Side-chain replacements in an antibody against a DUF2325 protein

The target was a DUF2325 domain-containing protein from Deferribacterales, possibly a single domain of it: MTVSIVGGLDRLEKDYINAGKTLGVKTKVILKKQTHIADILENSDAIVLLTSNIAHGVASKARNISKQKNVPLFQVHNCSVKSVGGTIEKCLKLFDSGECMGDCINCSQFAKNA

The starting binder was an antibody Fv: VH: QVQLQQSGDDLVKPGASVKLSCKASGYTFRSYAMDWIKQRPGQGLEWIGRIWPTDGDAYYNEIFKGKATLTVDISSSTAYIQLSSLSSEDSAVYFCARGMNAYMKKVYWGQGTSVTVSS VL: DIQMTQSPASLSASVGETVTITCRTSGDISNYLAWYQQKQGKSPQLLVYNANNLGDGVPSRFSGSGSVTQYTLKISSLQPEDFGNYYCQHFYGGPGTFGGGTKVEIK

Folding the sequences together gives this model.
Amino acid sequence: MTVSIVGGLDRLEKDYINAGKTLGVKTKVILKKQTHIADILENSDAIVLLTSNIAHGVASKARNISKQKNVPLFQVHNCSVKSVGGTIEKCLKLFDSGECMGDCINCSQFAKNA
Amino acid sequence: QVQLQQSGDDLVKPGASVKLSCKASGYTFRSYAMDWIKQRPGQGLEWIGRIWPTDGDAYYNEIFKGKATLTVDISSSTAYIQLSSLSSEDSAVYFCARGMNAYMKKVYWGQGTSVTVSS
Amino acid sequence: DIQMTQSPASLSASVGETVTITCRTSGDISNYLAWYQQKQGKSPQLLVYNANNLGDGVPSRFSGSGSVTQYTLKISSLQPEDFGNYYCQHFYGGPGTFGGGTKVEIK
Repeated sequence: MTVSIVGGLDRLEKDYINAGKTLGVKTKVILKKQTHIADILENSDAIVLLTSNIAHGVASKARNISKQKNVPLFQVHNCSVKSVGGTIEKCLKLFDSGECMGDCINCSQFAKNA
Repeated sequence: QVQLQQSGDDLVKPGASVKLSCKASGYTFRSYAMDWIKQRPGQGLEWIGRIWPTDGDAYYNEIFKGKATLTVDISSSTAYIQLSSLSSEDSAVYFCARGMNAYMKKVYWGQGTSVTVSS
Repeated sequence: DIQMTQSPASLSASVGETVTITCRTSGDISNYLAWYQQKQGKSPQLLVYNANNLGDGVPSRFSGSGSVTQYTLKISSLQPEDFGNYYCQHFYGGPGTFGGGTKVEIK
């Protein structure tokens, strides 16, 4: 399972990746505007959008890719490692069991795969 | 059903290299990490490293850096571990495992491959 | 790196007794800990994940508890099939080291 983390704090990038490793989840962190964001996000199994520390243009692009490519997306205000780790855990539960969480956008395809 | 079938036991000379295989079936191979674990005769378990089949990215327990190299072949759904510069301390059973993380309800193990390094 | 200390190294107990195995860690692992059972000549099998959740098909006589740096596996009403070795493993920041193991002998 691959999860893309969009936003967050530069100094926490390794901690976000380690939270994914704890859960057996490949994690990619997108902290700033960059080329190829679309390719990274559309090839992810889920997107975690950290709304407290993200440029509006990057946030809008992530939401559009989620909608256009039907990639599940979680919006999370708190960008702490604990919050990101908890959200990755939700992604993993949804991927394995197909249980839909109410704060997930486009999560219906997980439920079908269960 | 998920199965991990490991290659047969091996007898090797000191200083040689060996490459062990773990063939996966019953799940989407590229979707899950694969771990390798060492167990010396009568000893405990040691985590060697993890590989991500999607991109071949691997990371290792520090004590196995330079000793072990993890690779995958997506087309054959097979994970590999190569052990270099073999010594008697490398004589062990080597396991592959899927689902080794803090949250997984079940971990799938291969049957183990015994490597014997004889002088 | 987080160090794992597992105790006891071995124990002997009668069928029907309750036994406890402990893992201590050098730092807080946030309950990211699993327990495994390994019988002679076999692959390990998951008993407990995330410190206190039973793996699939694991009998309810097994239980995990603890937090922060101290974690416990309890086997209530020990059965003859519980003979074997037991290991803990942490997952803080990814798969970590295993505990040294506990050999359980039933008499």

Residues are numbered sequentially along each chain. H: and L: mark the antibody's heavy and light chains, and target residues have no prefix. All structures and effects on binding here were computed, so they are plausible estimates and not measurements.

The site centred on the end of a target helix (K21, T22, L23) and the loop (G24, V25) leading to strand residue K26. Beside it lay M1 and a helix bearing E89, L92 and F95. In the starting design, the first running best, CDR-H2 covered G24 to K26, where H:D55 and H:D57 formed salt bridges with the lysine. CDR-H1 met M1 and F95, CDR-H3 reached across both helices, and the light chain gathered around T22.

1. H:S31->D + H:Y103->W + L:Y32->R + L:F91->V had a large negative predicted effect. The mutant could not be placed reliably on the target. Previously, H:S31 had hydrogen-bonded to M1, and H:Y103 had rested on E89, L92 and K93, bonding to the last. L:Y32 had packed against T22, to which the L:F91 backbone bonded. Tryptophan lacks tyrosine's hydroxyl and arginine lacks its ring, but no single cause could be separated.

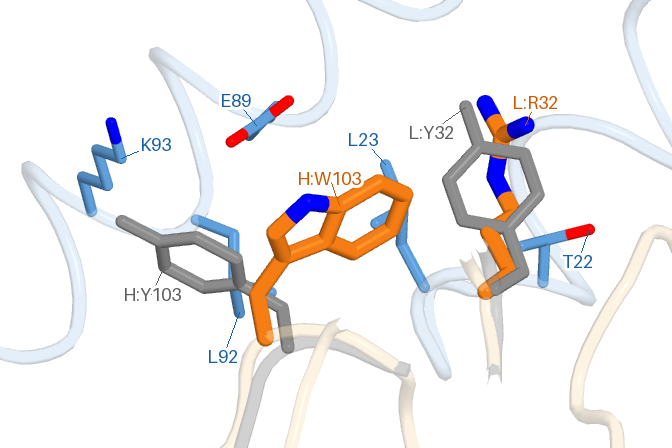
H:Y103->W and L:Y32->R, laid onto the earlier pose near T22, L92 and K93, with old side chains gray, new ones orange and target residues blue. Throughout, dashed lines are the polar contacts of just the one model drawn; the text follows the consensus of the predictions, so the two can differ.

2. With H:R50->K + H:W52->F + H:Y103->H + L:Y32->K, the predicted effect was strongly negative, and no dependable pose emerged. H:R50 had bonded to the K21 backbone, and H:W52 had covered G24, V25 and K26. Lysine has a shorter reach than arginine, and the new rings were smaller, so several modest losses may have added up.

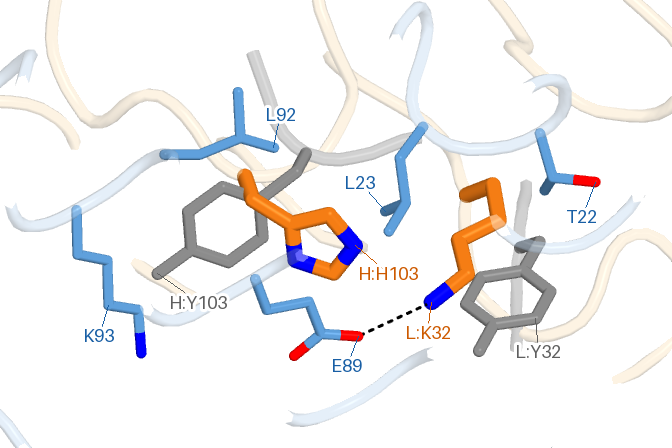
H:Y103->H and L:Y32->K near T22, L23, E89, L92 and K93.

3. H:S31->H + H:Y59->E was about neutral in the prediction and was not kept. The histidine retained the backbone bond to M1 and added packing on F95, while H:R30 gained a salt bridge with D45. The glutamate gave up tyrosine's contact with K21 without pairing steadily with that lysine. Gains and losses may have cancelled.

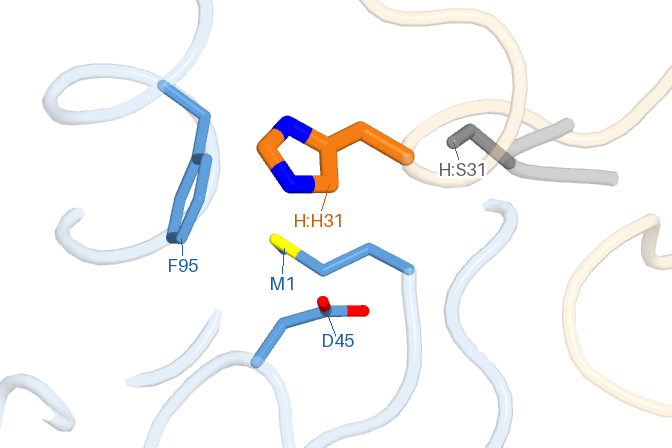
H:S31->H near M1, D45 and F95.

4. The predicted effect of L:Y92->N + L:G94->S was sharply negative, leaving the pose uncertain. L:Y92 had only grazed T22, and L:G94 had brushed N18, K21 and T22. Such faint contacts did not explain the loss. These residues may have shaped CDR-L3 for its neighbouring backbone bonds to T22.

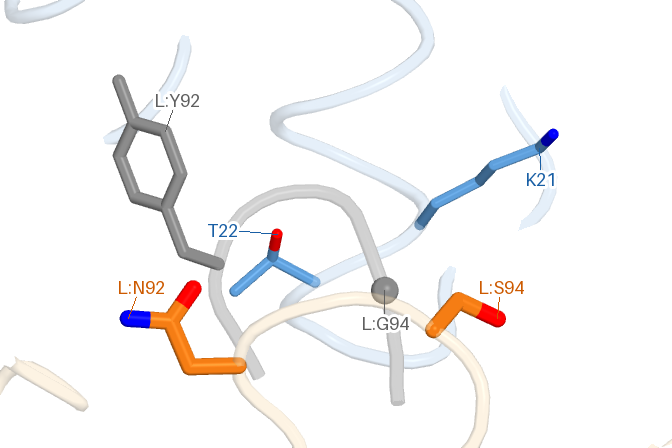
L:Y92->N and L:G94->S near K21 and T22.

5. H:W52->D + H:M104->Q gave a large negative predicted effect and no credible complex. The tryptophan had covered G24 to K26, and the methionine had leaned on D96. Aspartate might seem a natural partner for K26, but that lysine already had acidic partners, and a small carboxylate cannot supply a broad packing surface.

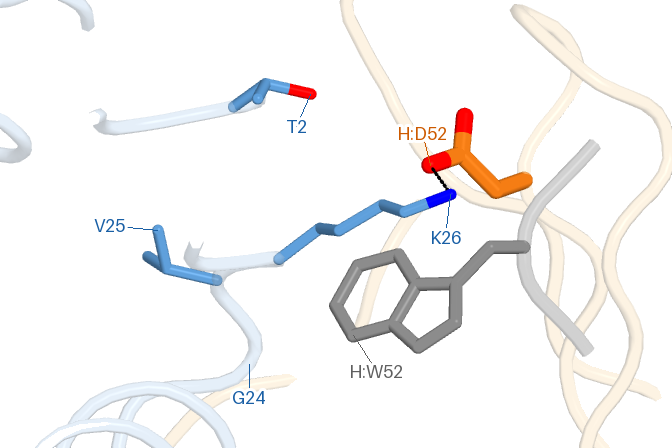
H:W52->D near T2, G24, V25 and K26.

6. For H:W52->Y + H:D55->E + H:A102->Q + L:G93->T, the predicted effect was again strongly negative, with no trustworthy placement. The replacements shrank the ring over G24 and lengthened a salt-bridge partner of K26. They also enlarged H:A102 and L:G93, whose backbones had bonded to T22. Crowding at that close approach was one possible cause.

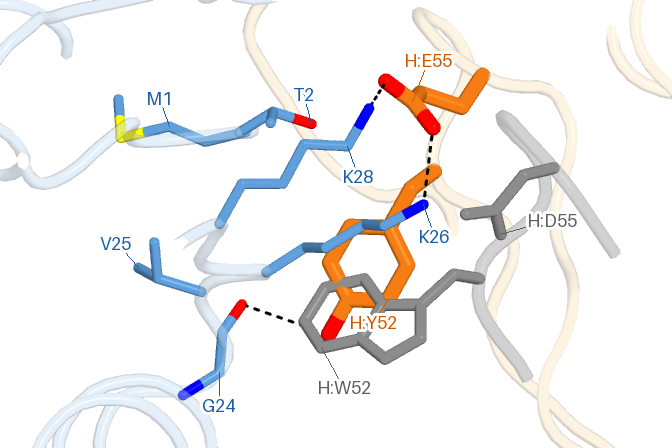
H:W52->Y and H:D55->E near G24, V25, K26 and K28.

7. H:A33->G + H:T54->S had a positive predicted effect and became the running best. Each replacement removed a methyl group from a residue without steady target contact. Afterwards H:G33 still had none, and H:S54 only brushed T2. The contacts did not account for the gain, though the trimmed loops may have settled more easily. Both replacements were carried forward.

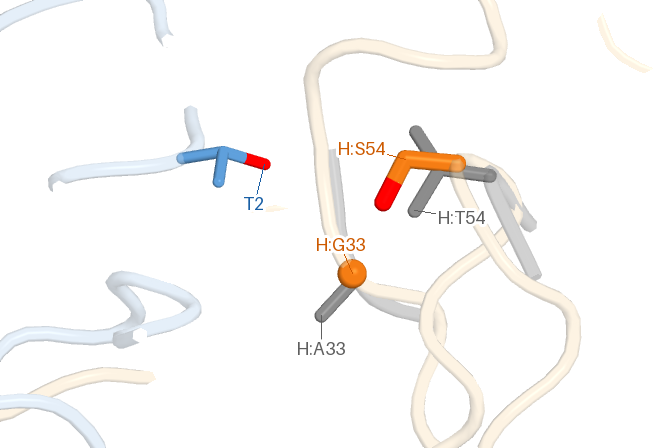
H:T54->S and H:A33->G, with T2.

8. The predicted effect of L:F91->W + L:G93->S was large and negative. Both positions lost their backbone bonds to T22, as did H:A102, while H:Y59 left K21 and H:N101 left G24. New contacts, including H:S31 with D45 and H:R50 with the G24 backbone, did not compensate. The added bulk may have shifted the antibody away from the helix end.

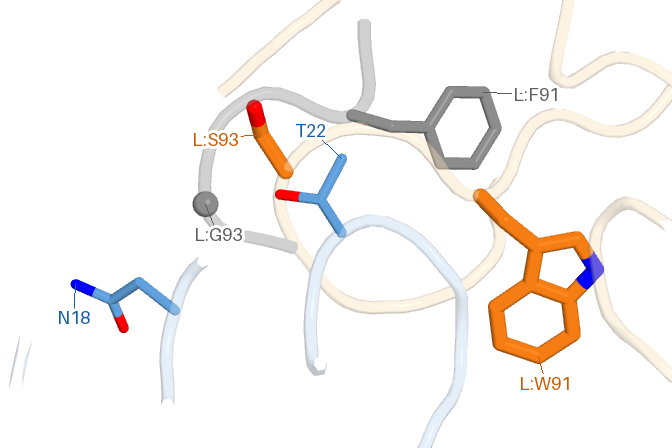
L:G93->S and L:F91->W near N18 and T22.

9. H:W52->F + H:A102->P + L:G93->F + L:P95->S produced a negative predicted effect, though a less severe one. H:F52 still covered G24 to K26, and L:F93 kept its backbone bond to T22, so neither contact strictly required the original residue. H:P102 packed on L23 but lost alanine's bond to T22, plausibly because proline has no backbone NH to donate. L:F91 also lost its bond to T22, and L:S95 gave up a faint touch on K21.

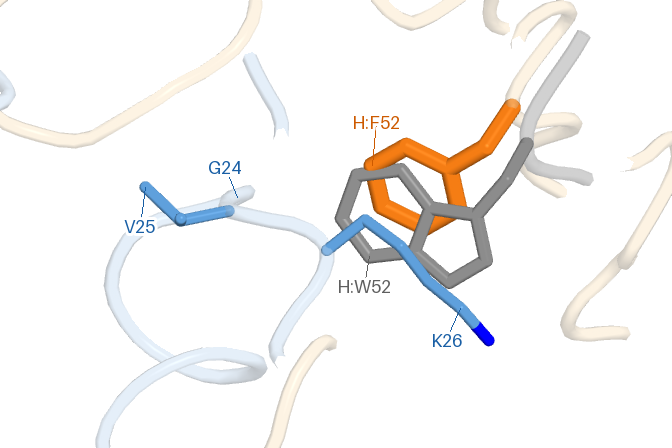
H:W52->F near G24, V25 and K26.

10. With H:R30->G + H:S31->T + L:F91->W + L:G94->N, the predicted effect was heavily negative, and the pose was unresolved. H:R30 had made no steady contact, but H:S31 had bonded to M1, and in this running best the backbones of L:F91 and L:G94 both bonded to T22. The recurrence of L:W91 suggested, without proving, that it fitted poorly there.

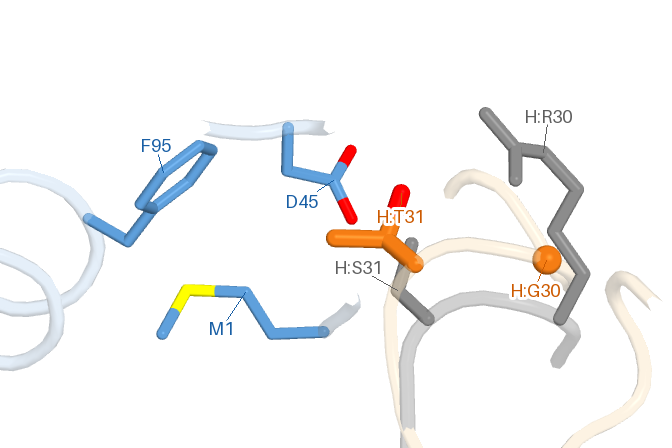
H:S31->T and H:R30->G near M1, D45 and F95.

11. H:Y59->E + H:A102->F + L:Y32->I + L:G94->S had a large negative predicted effect, with no reliable pose. H:E59 had been tolerated in mutant 3, which directed suspicion to the other replacements. All of these altered residues touching T22: a ring replaced the small H:A102, a branched chain replaced the flat L:Y32, and L:G94 acquired a side chain.

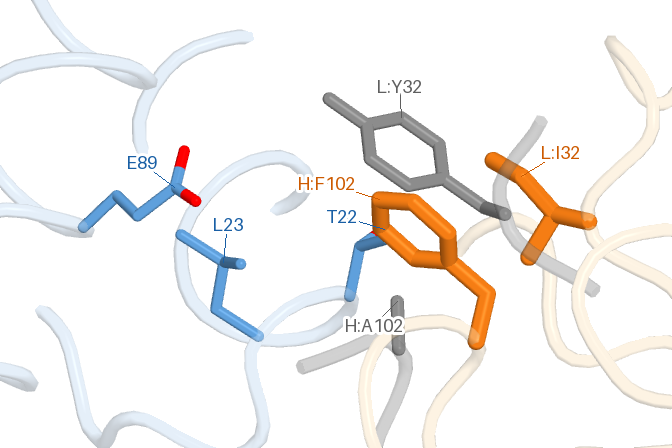
H:A102->F and L:Y32->I near T22, L23 and E89.

12. The predicted effect of H:Y59->E + H:N101->K + H:A102->T + H:Y103->I was strongly negative. This time H:E59 did form a salt bridge with K21. H:K101 kept the packing on L23 and G24, and H:I103 kept L23 and L92 while adding E89. However, H:T102 lost alanine's backbone bond and close fit to T22. That loss, or a charge placed against nonpolar L23, may have outweighed the new ion pair.

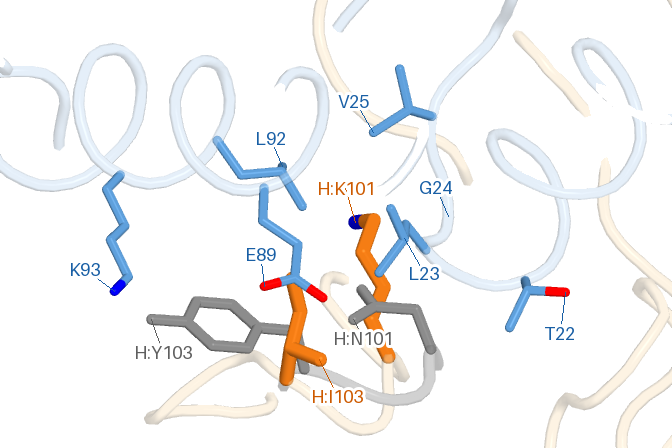
H:Y103->I and H:N101->K near L23, G24, E89 and L92.

13. H:M100->W + H:N101->L + H:A102->G + L:F91->Y gave a positive predicted effect, and the whole set passed into the running best. H:M100 had lacked steady contact, whereas H:W100 bonded to the T22 backbone and took over the packing on L23 and G24. Position H:101, now leucine, moved from those residues to the nonpolar patch of M1, L92 and F95. H:G102 exchanged alanine's backbone bond with T22 for one with L23. Meanwhile L:Y91 lost the bond to T22, and H:Y32 left F95. Better nonpolar burial probably outweighed these losses, although no replacement was tested alone.

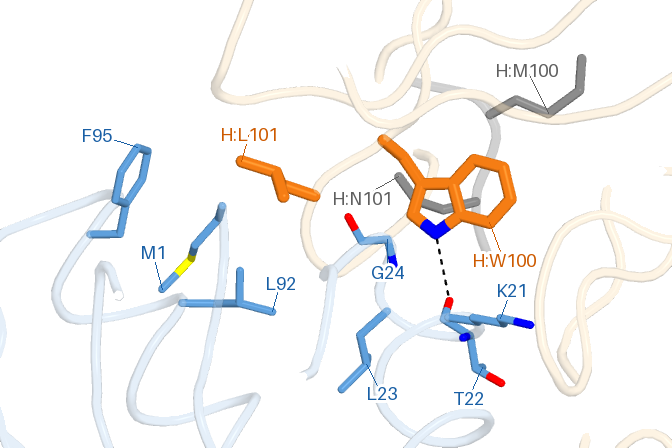
H:N101->L and H:M100->W near M1, T22, L23, L92 and F95, with the old binder laid onto the new pose.

14. For H:W52->Q + H:W100->S + H:L101->W + H:G102->S, the predicted effect was large and negative, and no convincing pose remained. The mutant removed both tryptophans lying against G24. It also enlarged the leucine on M1, L92 and F95 and the glycine bonded to L23. An aromatic ring at H:101 apparently could not make up for the other changes.

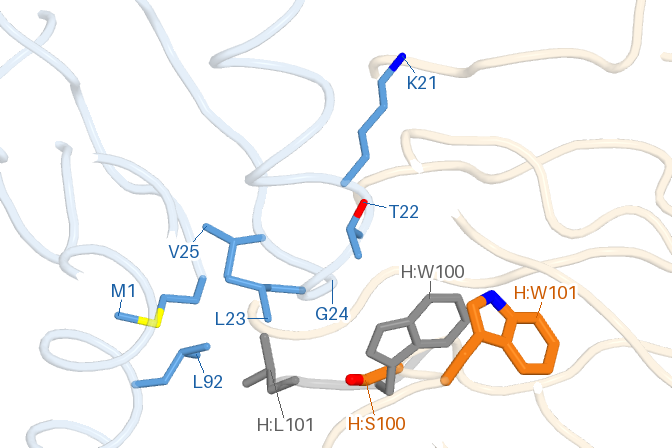
H:L101->W and H:W100->S, laid onto the earlier pose near M1, L23, G24 and L92.

15. H:R30->Q + H:R50->W had a strongly negative predicted effect. H:Q30 lost arginine's faint touch on M1. H:W50 packed on K21 and G24, which arginine had only skimmed, but H:L101 lost F95. The extra ring may have displaced the neighbouring loops, so closer local packing did not mean a better interface overall.

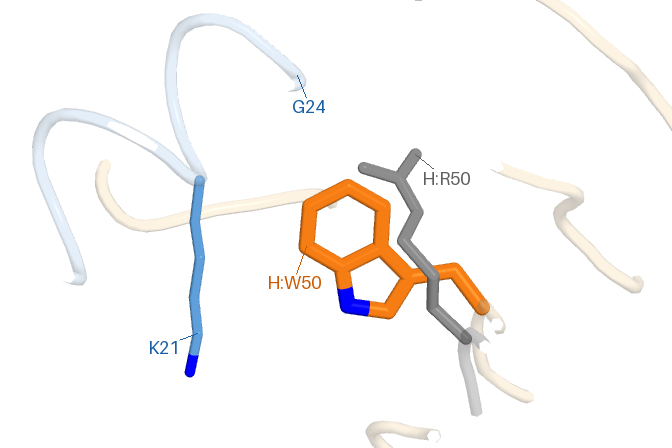
H:R50->W near K21 and G24.

The overall best was mutant 13, which included the replacements of mutant 7. Its interface was confidently modelled, and its predicted effect relative to the start was large and positive.

Its sequences were: VH: QVQLQQSGDDLVKPGASVKLSCKASGYTFRSYGMDWIKQRPGQGLEWIGRIWPSDGDAYYNEIFKGKATLTVDISSSTAYIQLSSLSSEDSAVYFCARGWLGYMKKVYWGQGTSVTVSS VL: DIQMTQSPASLSASVGETVTITCRTSGDISNYLAWYQQKQGKSPQLLVYNANNLGDGVPSRFSGSGSVTQYTLKISSLQPEDFGNYYCQHYYGGPGTFGGGTKVEIK

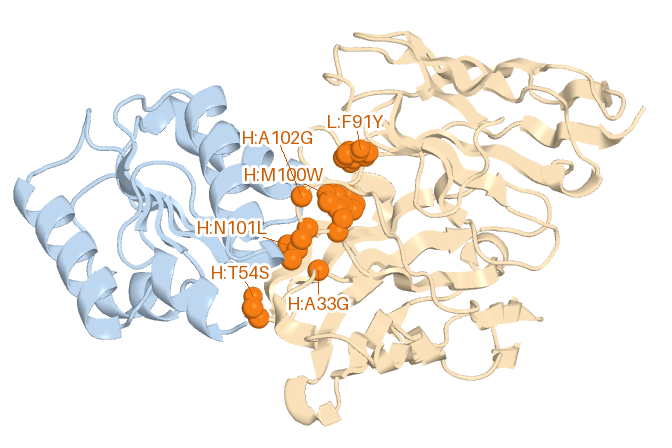
The final complex, with the target pale blue, the binder pale orange and side chains that differ from the start as orange spheres.

The predictions favored a binder that enclosed the helix end and loop from K21 to K26. Tryptophans at H:52 and H:100 covered the surface around G24, and aspartates at H:55 and H:57 paired with K26. Leucine at H:101 suited the nonpolar patch of M1, L92 and F95. Tyrosines at L:32 and H:59 lay against T22 and K21, though the latter seemed dispensable. Backbone bonds joined H:S31 to M1, H:G102 to L23 and L:G93 to T22, and the small residues at H:33 and H:54 came with a predicted gain.

The predictions disfavored mutants that replaced H:W52 or L:Y32, enlarged H:102, L:93 or L:94, or put tryptophan at H:50 or L:91. Because replacements always came in groups, these patterns applied more firmly to combinations than to single positions. Overall, the modelled interface favored nonpolar packing with room for close backbone contact, and an extra salt bridge or ring did not rescue mutants that disturbed that fit.